# Refining a nanobody against a Streptomyces epimerase/dehydratase

The target is an NAD-dependent epimerase/dehydratase family protein from Streptomyces, possibly one domain of it: MSVLRPHLVYGPGDRWFVPALALLARRVPTWSRGPSALGSVVHVDDLARAVSALAVPDGPSGTDGVYHVAHPRPEPMREVVATVCRELGTPPPDGAVPVEEFRSLTARALPGLSEHQVDLIVQDHWYDTSRVWRDAGVTPGAGFRERFTDCSDWYRDHLSGLPARE

The starting nanobody is: QVQLVESGGGLVQAGASLRLSCAASGSISDSYIILMGWYRQAPGKQRELVAAILSASGSTNYADSVKGRFTISRDRAKNMVYLQMNSLKPEDTAVYYCNFLAFGHFSAFASWGQGTQVTVSS

Structure prediction before any mutation:
């Protein structure tokens, strides 16, 4: 049996991932020290195209396994956050603190984020996703840094409609 | 998570019509839904896309073999998706599955129904 595992999903309708990054950058305006973590991200339209094309599951199958669904190019998470900040008009983070301090600051500022969710930002969490695009026969669109501007009006509208929080 | 229940299958003669329905249950909001679709699997064949509809744009996609005969639609208030199947042919015989793709936390998840049998006799 094949299983689709989407990774970090962005685009119109995303009330969780990019909004969390925007809020994080406002409340914890510093980087975690060290090289930027790499993350696997996927635009919601590319995800829908892959899901539509693959039409799995197929009965019990050890040969198909898991399809990781994300854009083929992992993104530096600092570039993801910087792009969000630039497009939404928020100052990007500056400076850096040790990773344990970053986790502590984040836990205090955003207590709703799980430890796993913070790890998606500060630790490498990416996959080889070439198999899903090859098997679906679908060409993914542009990567996050090139494509996010197409979503920015949706995110600005969504974020302006949220109630103030503390 | 989301539970999907298909209905409306059955045995019909070639040239007849059927309407499949799929109900989504659980605590999913319409605003979380990315895509709804119908897929089918005939005996000895792989599952294939029949029709899909993107929630945000309303854009539809159909398999070439059903274009002009089948129509996907949705009821946003009830979280229902439908497949109107006209001019049925014996080659449309299959188990038909409903599928939802929805946002969840930082990712997305897909849910599948258990399937409903459609049999078209010549």
């Amino acid at each position: 049996m094949s299983v689709l595992r989407p990774h970090l999903v962005y685009g119109p309708g995303d009330r969780w991932f990019v909004p969390a990054l925007a809020l994080l950058a406002r409340r914890v305006p510093t980087w975690s020290r060290g090289p930027s973590a790499l993350g696997s991200v996927v635009h919601v339209d590319d995800l829908a195209r892959a899901v539509s094309a693959l039409a799995v599951p197929d009965g019990p199958s050890g040969t198909d396994g898991v399809y990781h669904v994300a854009h083929p190019r992992p993104e530096p998470m600092r570039e993801v956050v910087a792009t969000v900040c630039r497009e939404l008009g928020t100052p990007p983070p500056d400076g850096a603190v040790p990773v344990e301090e970053f986790r502590s600051l984040t836990a205090r500022a955003l207590p709703g984020l799980s430890e796993h969710q913070v790890d998606l930002i500060v630790q490498d969490h990416w996959y080889d996703t070439s198999r899903v695009w090859r098997d679906a026969g679908v060409t993914p669109g542009a990567g996050f840094r090139e494509r996010f501007t197409d979503c920015s009006d949706w995110y600005r509208d969504h974020l302006s409609g949220l109630p103030a929080r503390e | 998570q989301v539970q999907l229940v298909e209905s409306g299958g059955g045995l019909v003669q070639a040239g007849a019509s059927l309407r499949l329905s799929c109900a989504a249950s659980g605590s999913i909001s319409d605003s979380y839904i990315i895509l709804m679709g119908w897929y089918r699997q005939a005996p000895g064949k792989q599952r294939e896309l029949v029709a899909a509809i993107l929630s945000a744009s309303g854009s539809t996609n159909y398999a070439d073999s059903v274009k002009g005969r089948f129509t996907i639609s949705r009821d946003r208030a009830k979280n229902m998706v439908y497949l109107q199947m006209n001019s049925l042919k014996p080659e449309d015989t299959a188990v038909y599955y409903c599928n939802f793709l929805a946002f969840g936390h930082f990712s997305a998840f897909a849910s599948w129904g258990q399937g409903t049998q459609v049999t078209v006799s010549s």

Numbering is sequential along each chain, not by antibody convention. The site joins a target segment around Pro6 to Ala20 with a helix from Val44 to Ala53. The nanobody's CDR3 loop lies along the segment, CDR1 touches both features, and the framework reaches the helix end and following loop. All structures and binding outcomes here are predictions, with no measurements behind them. Substitutions always refer to the binder.

## Step 1: Phe106Trp and Ala110Gln

Phe106 sits among target Leu8, Trp16, Phe17, Ala20, Leu113 and Gln117, its backbone hydrogen-bonded to that of target Val9. Ala110 has no lasting contact. The variant is predicted to bind better and becomes the current lead.

Trp106 keeps those contacts, reaches target Leu120 and Ile121, and hydrogen-bonds to the target Trp16 backbone. Gln110 meets target Leu4. The larger ring plausibly fills this mostly nonpolar pocket better, though either substitution could supply the gain.

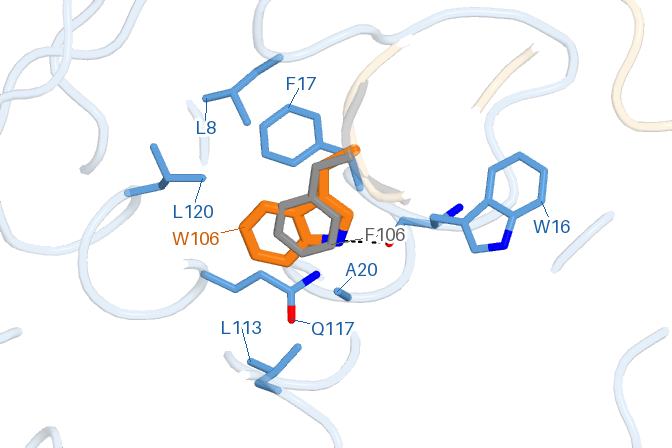
Phe106Trp among target Trp16, Phe17 and Leu120, with the old side chain gray, the new one orange and target residues blue. Dashes in these pictures mark polar contacts in a single prediction; the description keeps to bonds found in a majority of the models.

## Step 2: Phe103Ile, Ser107Gly and Gln110Ala

Phe103 covers target Val9, Gly13, Asp14, Trp16 and Val44. Ser107 hydrogen-bonds to the target backbone at Pro6 and His7, and Gln110 touches target Leu4. Predicted binding is far worse, so the lead stays.

Ile103 keeps the same partners, but the serine's bonds, the target Leu4 contact and Trp106's bond to target Val9 disappear. Glycine lacks a hydroxyl and adds flexibility, which may loosen CDR3.

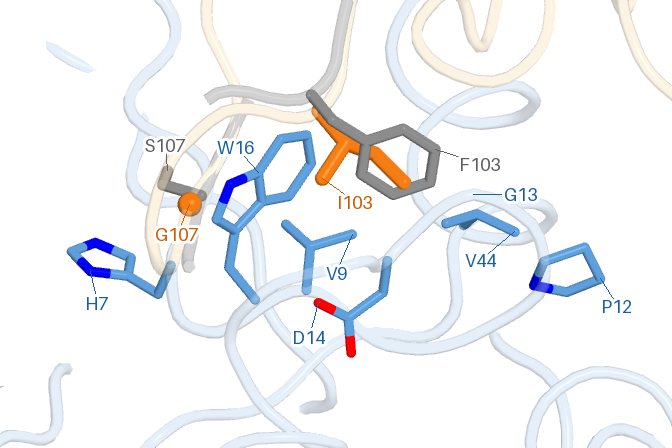
Phe103Ile and Ser107Gly near target His7, Val9 and Trp16.

## Step 3: Ser31Arg and Ile34Thr

Ser31 grazes target Gly13 and Arg15, while Ile34 rests on target Val44. This pair is predicted to bind more weakly and is dropped.

Arg31 brings positive charge against target Arg15, and Thr34 offers target Val44 a smaller, more polar surface. Repulsion and poorer nonpolar packing are both plausible costs.

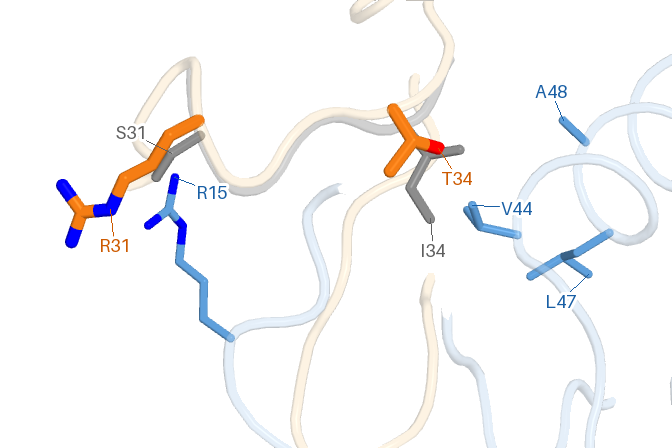
Ser31Arg and Ile34Thr near target Arg15 and Val44.

## Step 4: Ala56Arg and Phe103Val

Ala56 in CDR2 has no stable partner, while Phe103 spans the patch between target Val9, Trp16 and Val44. By the model, the variant is more likely to bind, and both substitutions carry forward.

Arg56 lies against target Pro12 and forms a salt bridge with target Asp45. Val103 retains only target Gly13, Asp14 and Trp16, and Trp106 loses its bond to target Val9. The new charge pair probably outweighs these losses, although it is not tested alone.

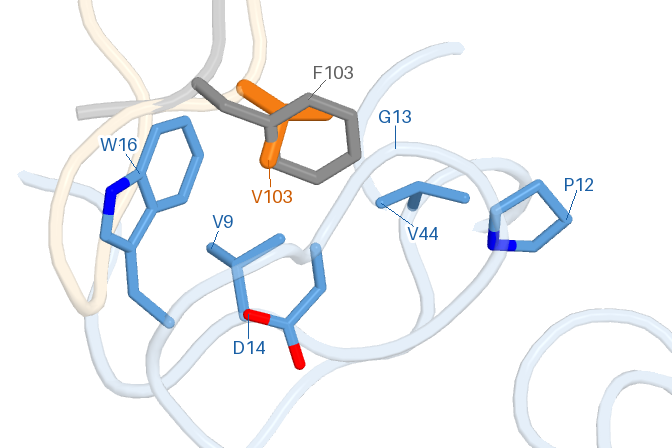
Phe103Val beside target Gly13, Asp14 and Trp16.

## Step 5: Ile34Trp and Gly104Ser

In the current lead, Ile34 fits against target Val44, Leu47 and Ala48, and Gly104 skims target Trp16. The result is predicted to bind far worse and is set aside.

Trp34 keeps target Val44 but otherwise leaves the helix for target Val9 and the Pro12 backbone. Ser104 adds no real contact. Tryptophan may be too bulky here, or the loop may need glycine's flexibility.

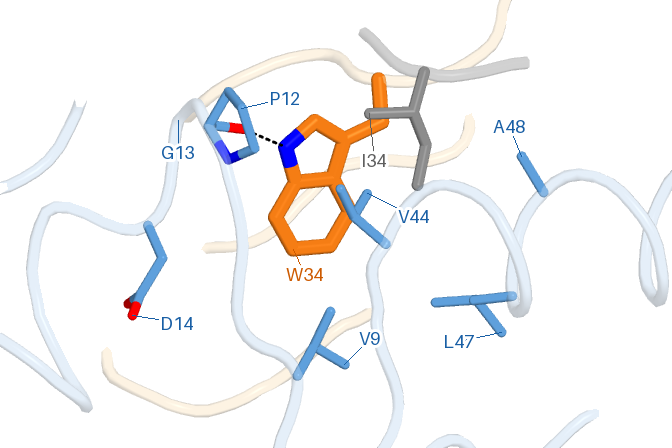
Ile34Trp among target Val9, Pro12, Val44 and Leu47.

## Step 6: Ile34Pro and Arg56Asn

Ile34 lies on the target helix, and Arg56 pairs with target Asp45. Replacing both weakens predicted binding, leaving the lead unchanged.

The nanobody adopts a different pose, with Pro34 making no sustained contact and Asn56 touching target Gly13. Removing nonpolar packing and the salt bridge together probably releases its hold on the helix.

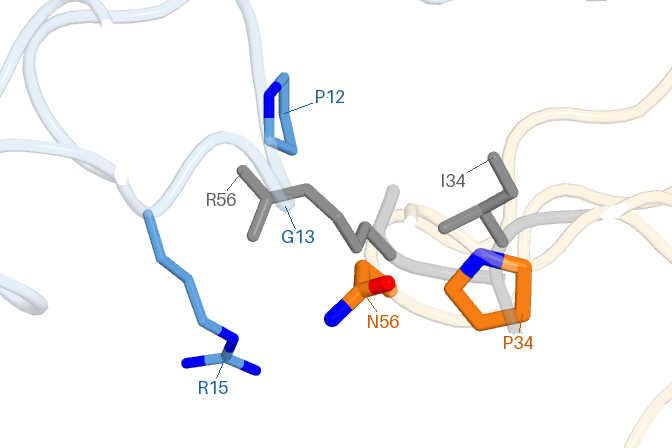
Arg56Asn and Ile34Pro with target Pro12, Gly13 and Arg15, the old binder overlaid on the new pose.

## Step 7: Leu35Val, Leu54Ile and Val103Arg

Leu35 touches target Val51 and Ser52, binder Leu54 touches target Ala48, and Val103 meets target Gly13, Asp14 and Trp16. This combination is predicted to bind more tightly and becomes the current lead.

Val35 and Ile54 both contact target Ala48 and Ser52, with Ile54 also reaching target Arg49. Arg103 hydrogen-bonds to the target backbone at Pro12 and Gly13 while lying against target Trp16 and Val44. Better helix coverage and arginine's ability to donate bonds to carbonyls may both contribute.

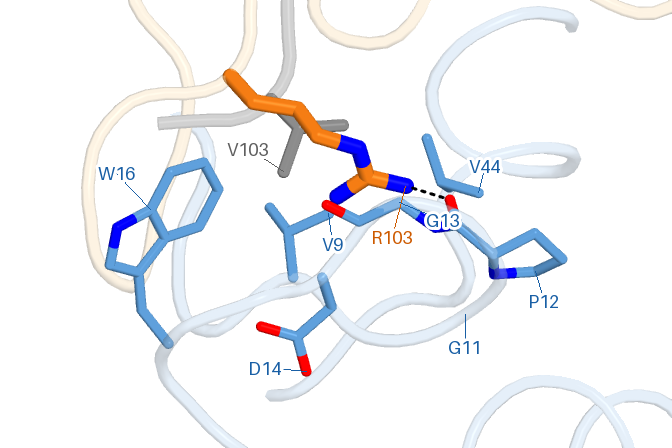
Val103Arg beside target Pro12, Gly13, Trp16 and Val44.

## Step 8: Ile54Thr, Ser107Arg and Ala108Ser

Ile54 spans target Ala48, Arg49 and Ser52, Ser107 bonds to the target backbone, and Ala108 touches target Pro6. The model makes this variant less likely to bind, and it is not kept.

Thr54 retains only target Ala48, Arg107 merely brushes target His7 and His116, and Ser108 stays on target Pro6. Reduced helix coverage and lost hydrogen bonds are the likely costs.

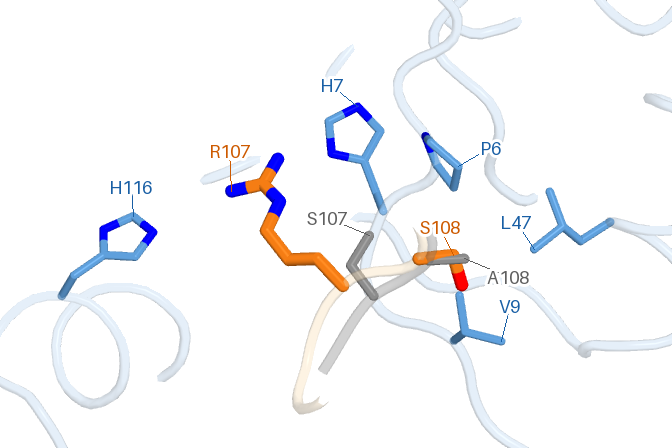
Ser107Arg and Ala108Ser near target Pro6, His7 and His116.

## Step 9: Ser31Ala, Arg103Ala and Ala108Leu

Ser31 has no regular partner, Arg103 bonds to target Pro12 and Gly13, and Ala108 sits on target Pro6. Predicted binding falls sharply, and the lead stands.

Ala31 and Ala103 scarcely reach the target. Leu108 adds target Leu47, but Trp106 and Ser107 lose their bonds to target Val9 and Pro6, respectively. Leucine may wedge the loop away, though the effect of shortening residue 103 cannot be separated.

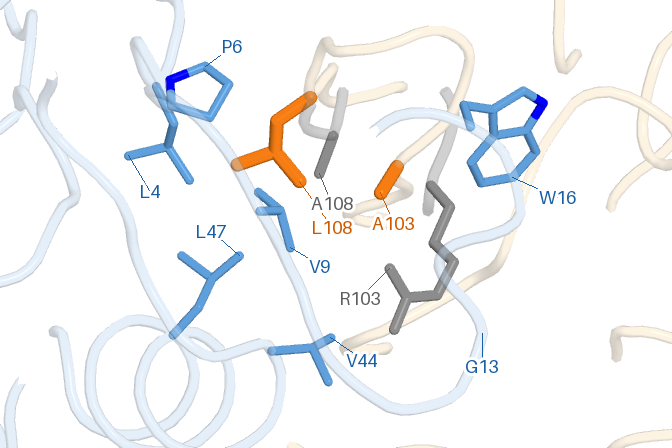
Arg103Ala and Ala108Leu near target Pro6, Trp16 and Leu47.

## Step 10: Tyr32Asp and Arg103Phe

Tyr32 hydrogen-bonds to target Arg15 and leans on target Trp16, while Arg103 bonds to the nearby backbone. The variant is predicted to bind about equally well, so the lead is retained.

Asp32 forms a salt bridge with target Arg15, and Phe103 covers its original patch. The new interactions appear to balance those given up.

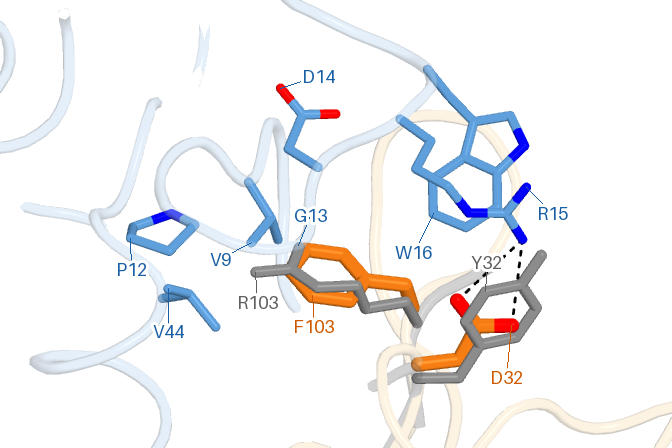
Arg103Phe and Tyr32Asp near target Arg15, Trp16 and Val44.

## Step 11: Arg103Phe and Trp106Phe

Arg103 holds the target backbone at Pro12 and Gly13, and Trp106 fills the pocket. Restoring both phenylalanines leaves predicted binding about the same, and the lead stays.

Phe103 trades hydrogen bonds for packing. Phe106 loses target Leu120, Ile121 and the bond to target Trp16. This suggests that the lead's advantage over the start depends substantially on other positions.

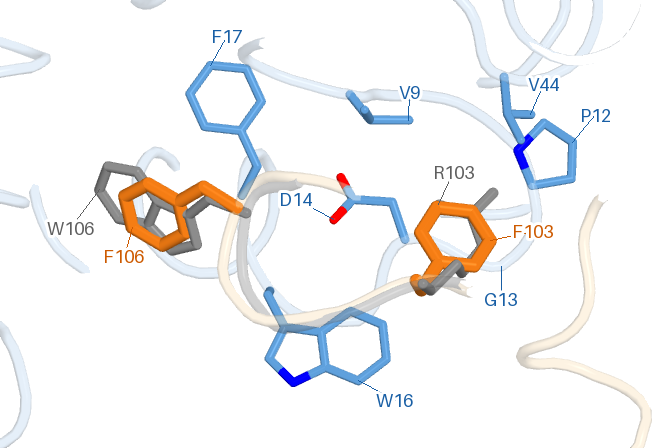
Trp106Phe and Arg103Phe near target Val9, Trp16 and Phe17.

## Step 12: Tyr32Asp and Arg103Leu

Tyr32 engages target Arg15 and Trp16, and Arg103 bonds to the same loop. Modelled binding is essentially unchanged, and neither substitution is adopted.

Asp32 again pairs with target Arg15, while Leu103 contacts target Val9, Gly13, Trp16 and Val44. An aliphatic side chain apparently serves here about as well as the ring in step 10.

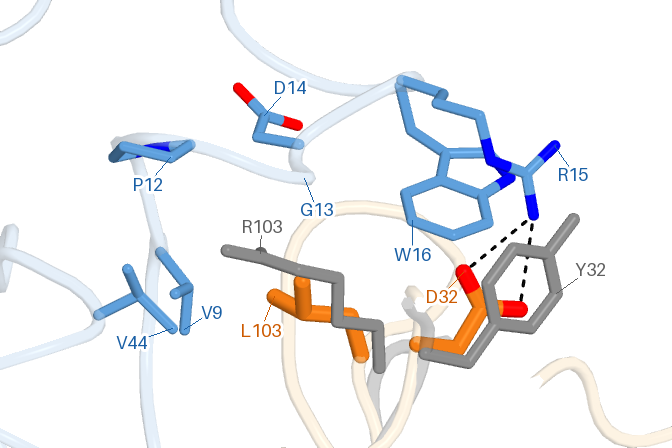
Arg103Leu and Tyr32Asp near target Val9, Arg15 and Trp16.

## Step 13: Ile54Thr and Arg103Glu

Ile54 covers the helix around target Arg49, and Arg103 bonds to target Pro12 and Gly13. The pair is predicted to bind worse and is discarded.

Thr54 again touches only target Ala48. Glu103 bonds to the backbone of target Asp14 but sits near its negative charge. Repulsion, reduced helix packing or both could explain the decline.

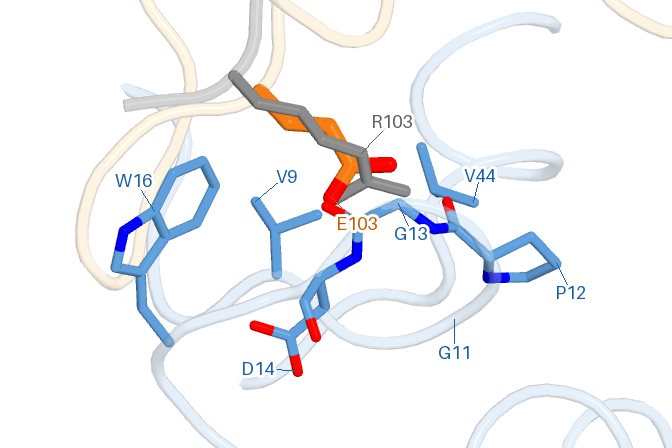
Arg103Glu beside target Gly13, Asp14 and Val44.

## Step 14: His105Gly and Trp106Phe

His105 only grazes target Asp14 and Trp16, whereas Trp106 reaches through the pocket to target Ile121. By the model, this variant is about as likely to bind, and the lead remains.

Gly105 makes little contact. Phe106 gives up target Leu113, Leu120 and Ile121 but keeps the other pocket residues and the bond to target Val9. That smaller footprint seems sufficient.

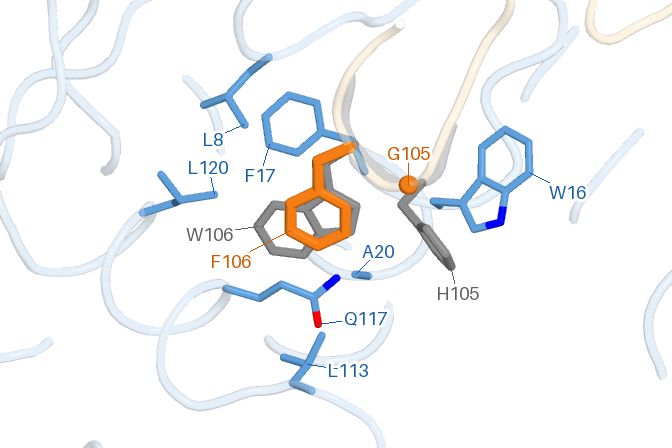
Trp106Phe and His105Gly near target Trp16, Phe17 and Leu120.

## Step 15: Val35Gln, His105Ile and Trp106Tyr

Val35 contacts target Ala48 and Ser52, His105 lies at the interface edge, and Trp106 occupies the pocket. This design is predicted to bind far more weakly and is dropped.

Gln35 loses target Ser52, Ile105 settles on target Trp16, and Tyr106 loses target Ala20, Leu113 and Ile121. Since phenylalanine is tolerated, ring size alone is an unlikely cause. Burying tyrosine's hydroxyl or glutamine's amide against nonpolar surface may be costly.

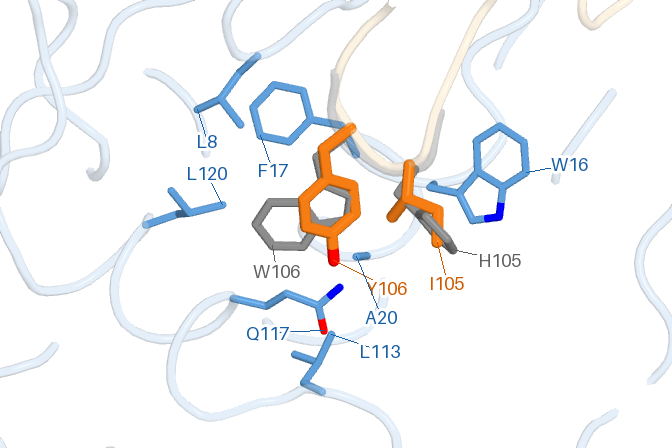
Trp106Tyr and His105Ile near target Trp16, Ala20 and Leu113.

## Step 16: Ser31His and Arg103Gly

Ser31 lacks a persistent contact, while Arg103 bonds to the target loop and touches target Trp16 and Val44. Predicted binding hardly changes, and the lead is kept.

Gly103 makes almost no contact, but the backbones of binder His31 and Ser29 bond to target Arg15, and Tyr32 gains target Gly13 and Asp14. CDR1 may compensate, which cautions against blaming step 9 solely on losing arginine.

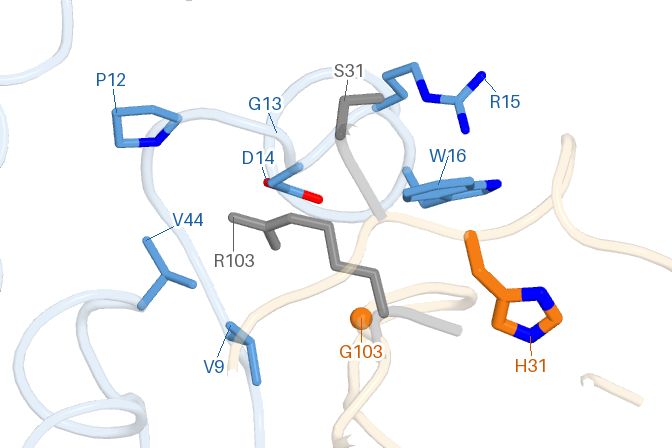
Arg103Gly and Ser31His near target Gly13, Arg15 and Trp16.

## Step 17: His105Phe, Ser107Met and Ala108Glu

His105 skims target Asp14 and Trp16, Ser107 bonds to target Pro6 and His7, and Ala108 rests on that proline. The variant is predicted to bind worse and is not adopted.

Phe105 gains packing and a backbone hydrogen bond with target Trp16, but Met107 has no lasting contact. Glu108 places a charge against nonpolar target Pro6 and Val9. That mismatch and the missing serine bonds probably outweigh the gain.

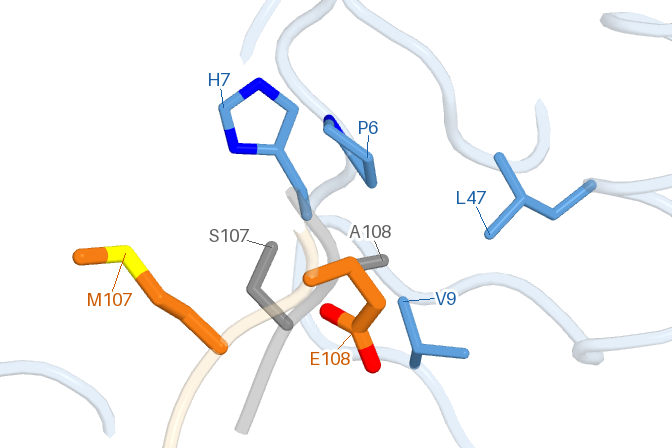
Ala108Glu and Ser107Met near target Pro6, His7 and Val9.

## The resulting design

The best design is the lead from step 7: QVQLVESGGGLVQAGASLRLSCAASGSISDSYIIVMGWYRQAPGKQRELVAAIISRSGSTNYADSVKGRFTISRDRAKNMVYLQMNSLKPEDTAVYYCNFLARGHWSAFQSWGQGTQVTVSS

It carries Leu35Val, Leu54Ile, Ala56Arg, Phe103Arg, Phe106Trp and Ala110Gln. It is predicted to bind far better than the start, with a confidently modelled interface.

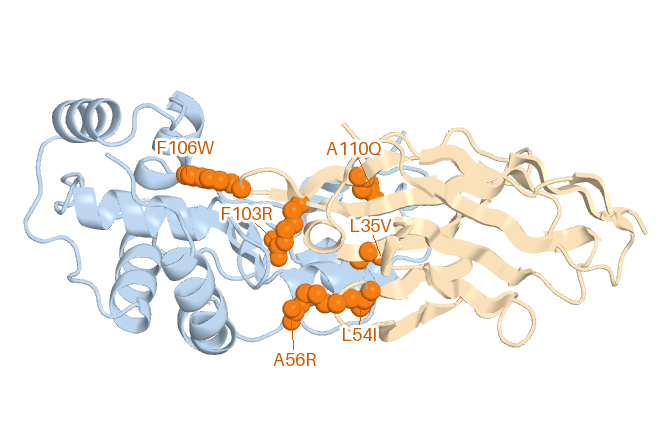
The final complex, with the target pale blue, the binder pale orange and side chains that differ from the start as orange spheres.

## What this target wants from a binder

The predictions favor tryptophan or phenylalanine at binder position 106, in the pocket around target Trp16 and Phe17. Beside it, they favor Ser107 for bonding to the target backbone and a small Ala108. Along the target helix, they favor branched nonpolar binder residues (Ile34, Val35 and Ile54), with Arg56 opposite target Asp45. Binder position 103 is permissive, accepting arginine, phenylalanine, leucine or even glycine in suitable company, and position 32 can engage target Arg15 with tyrosine or aspartate. Binder Leu101 and the framework also make contacts, but are untested.

Because substitutions come in groups, the warnings are inferences. The predictions discourage like charges near target Arg15 or Asp14, tryptophan or proline at binder position 34, and polar replacements at 34, 35 or 54. They also weigh against tyrosine at 106, replacing Ser107 and enlarging Ala108.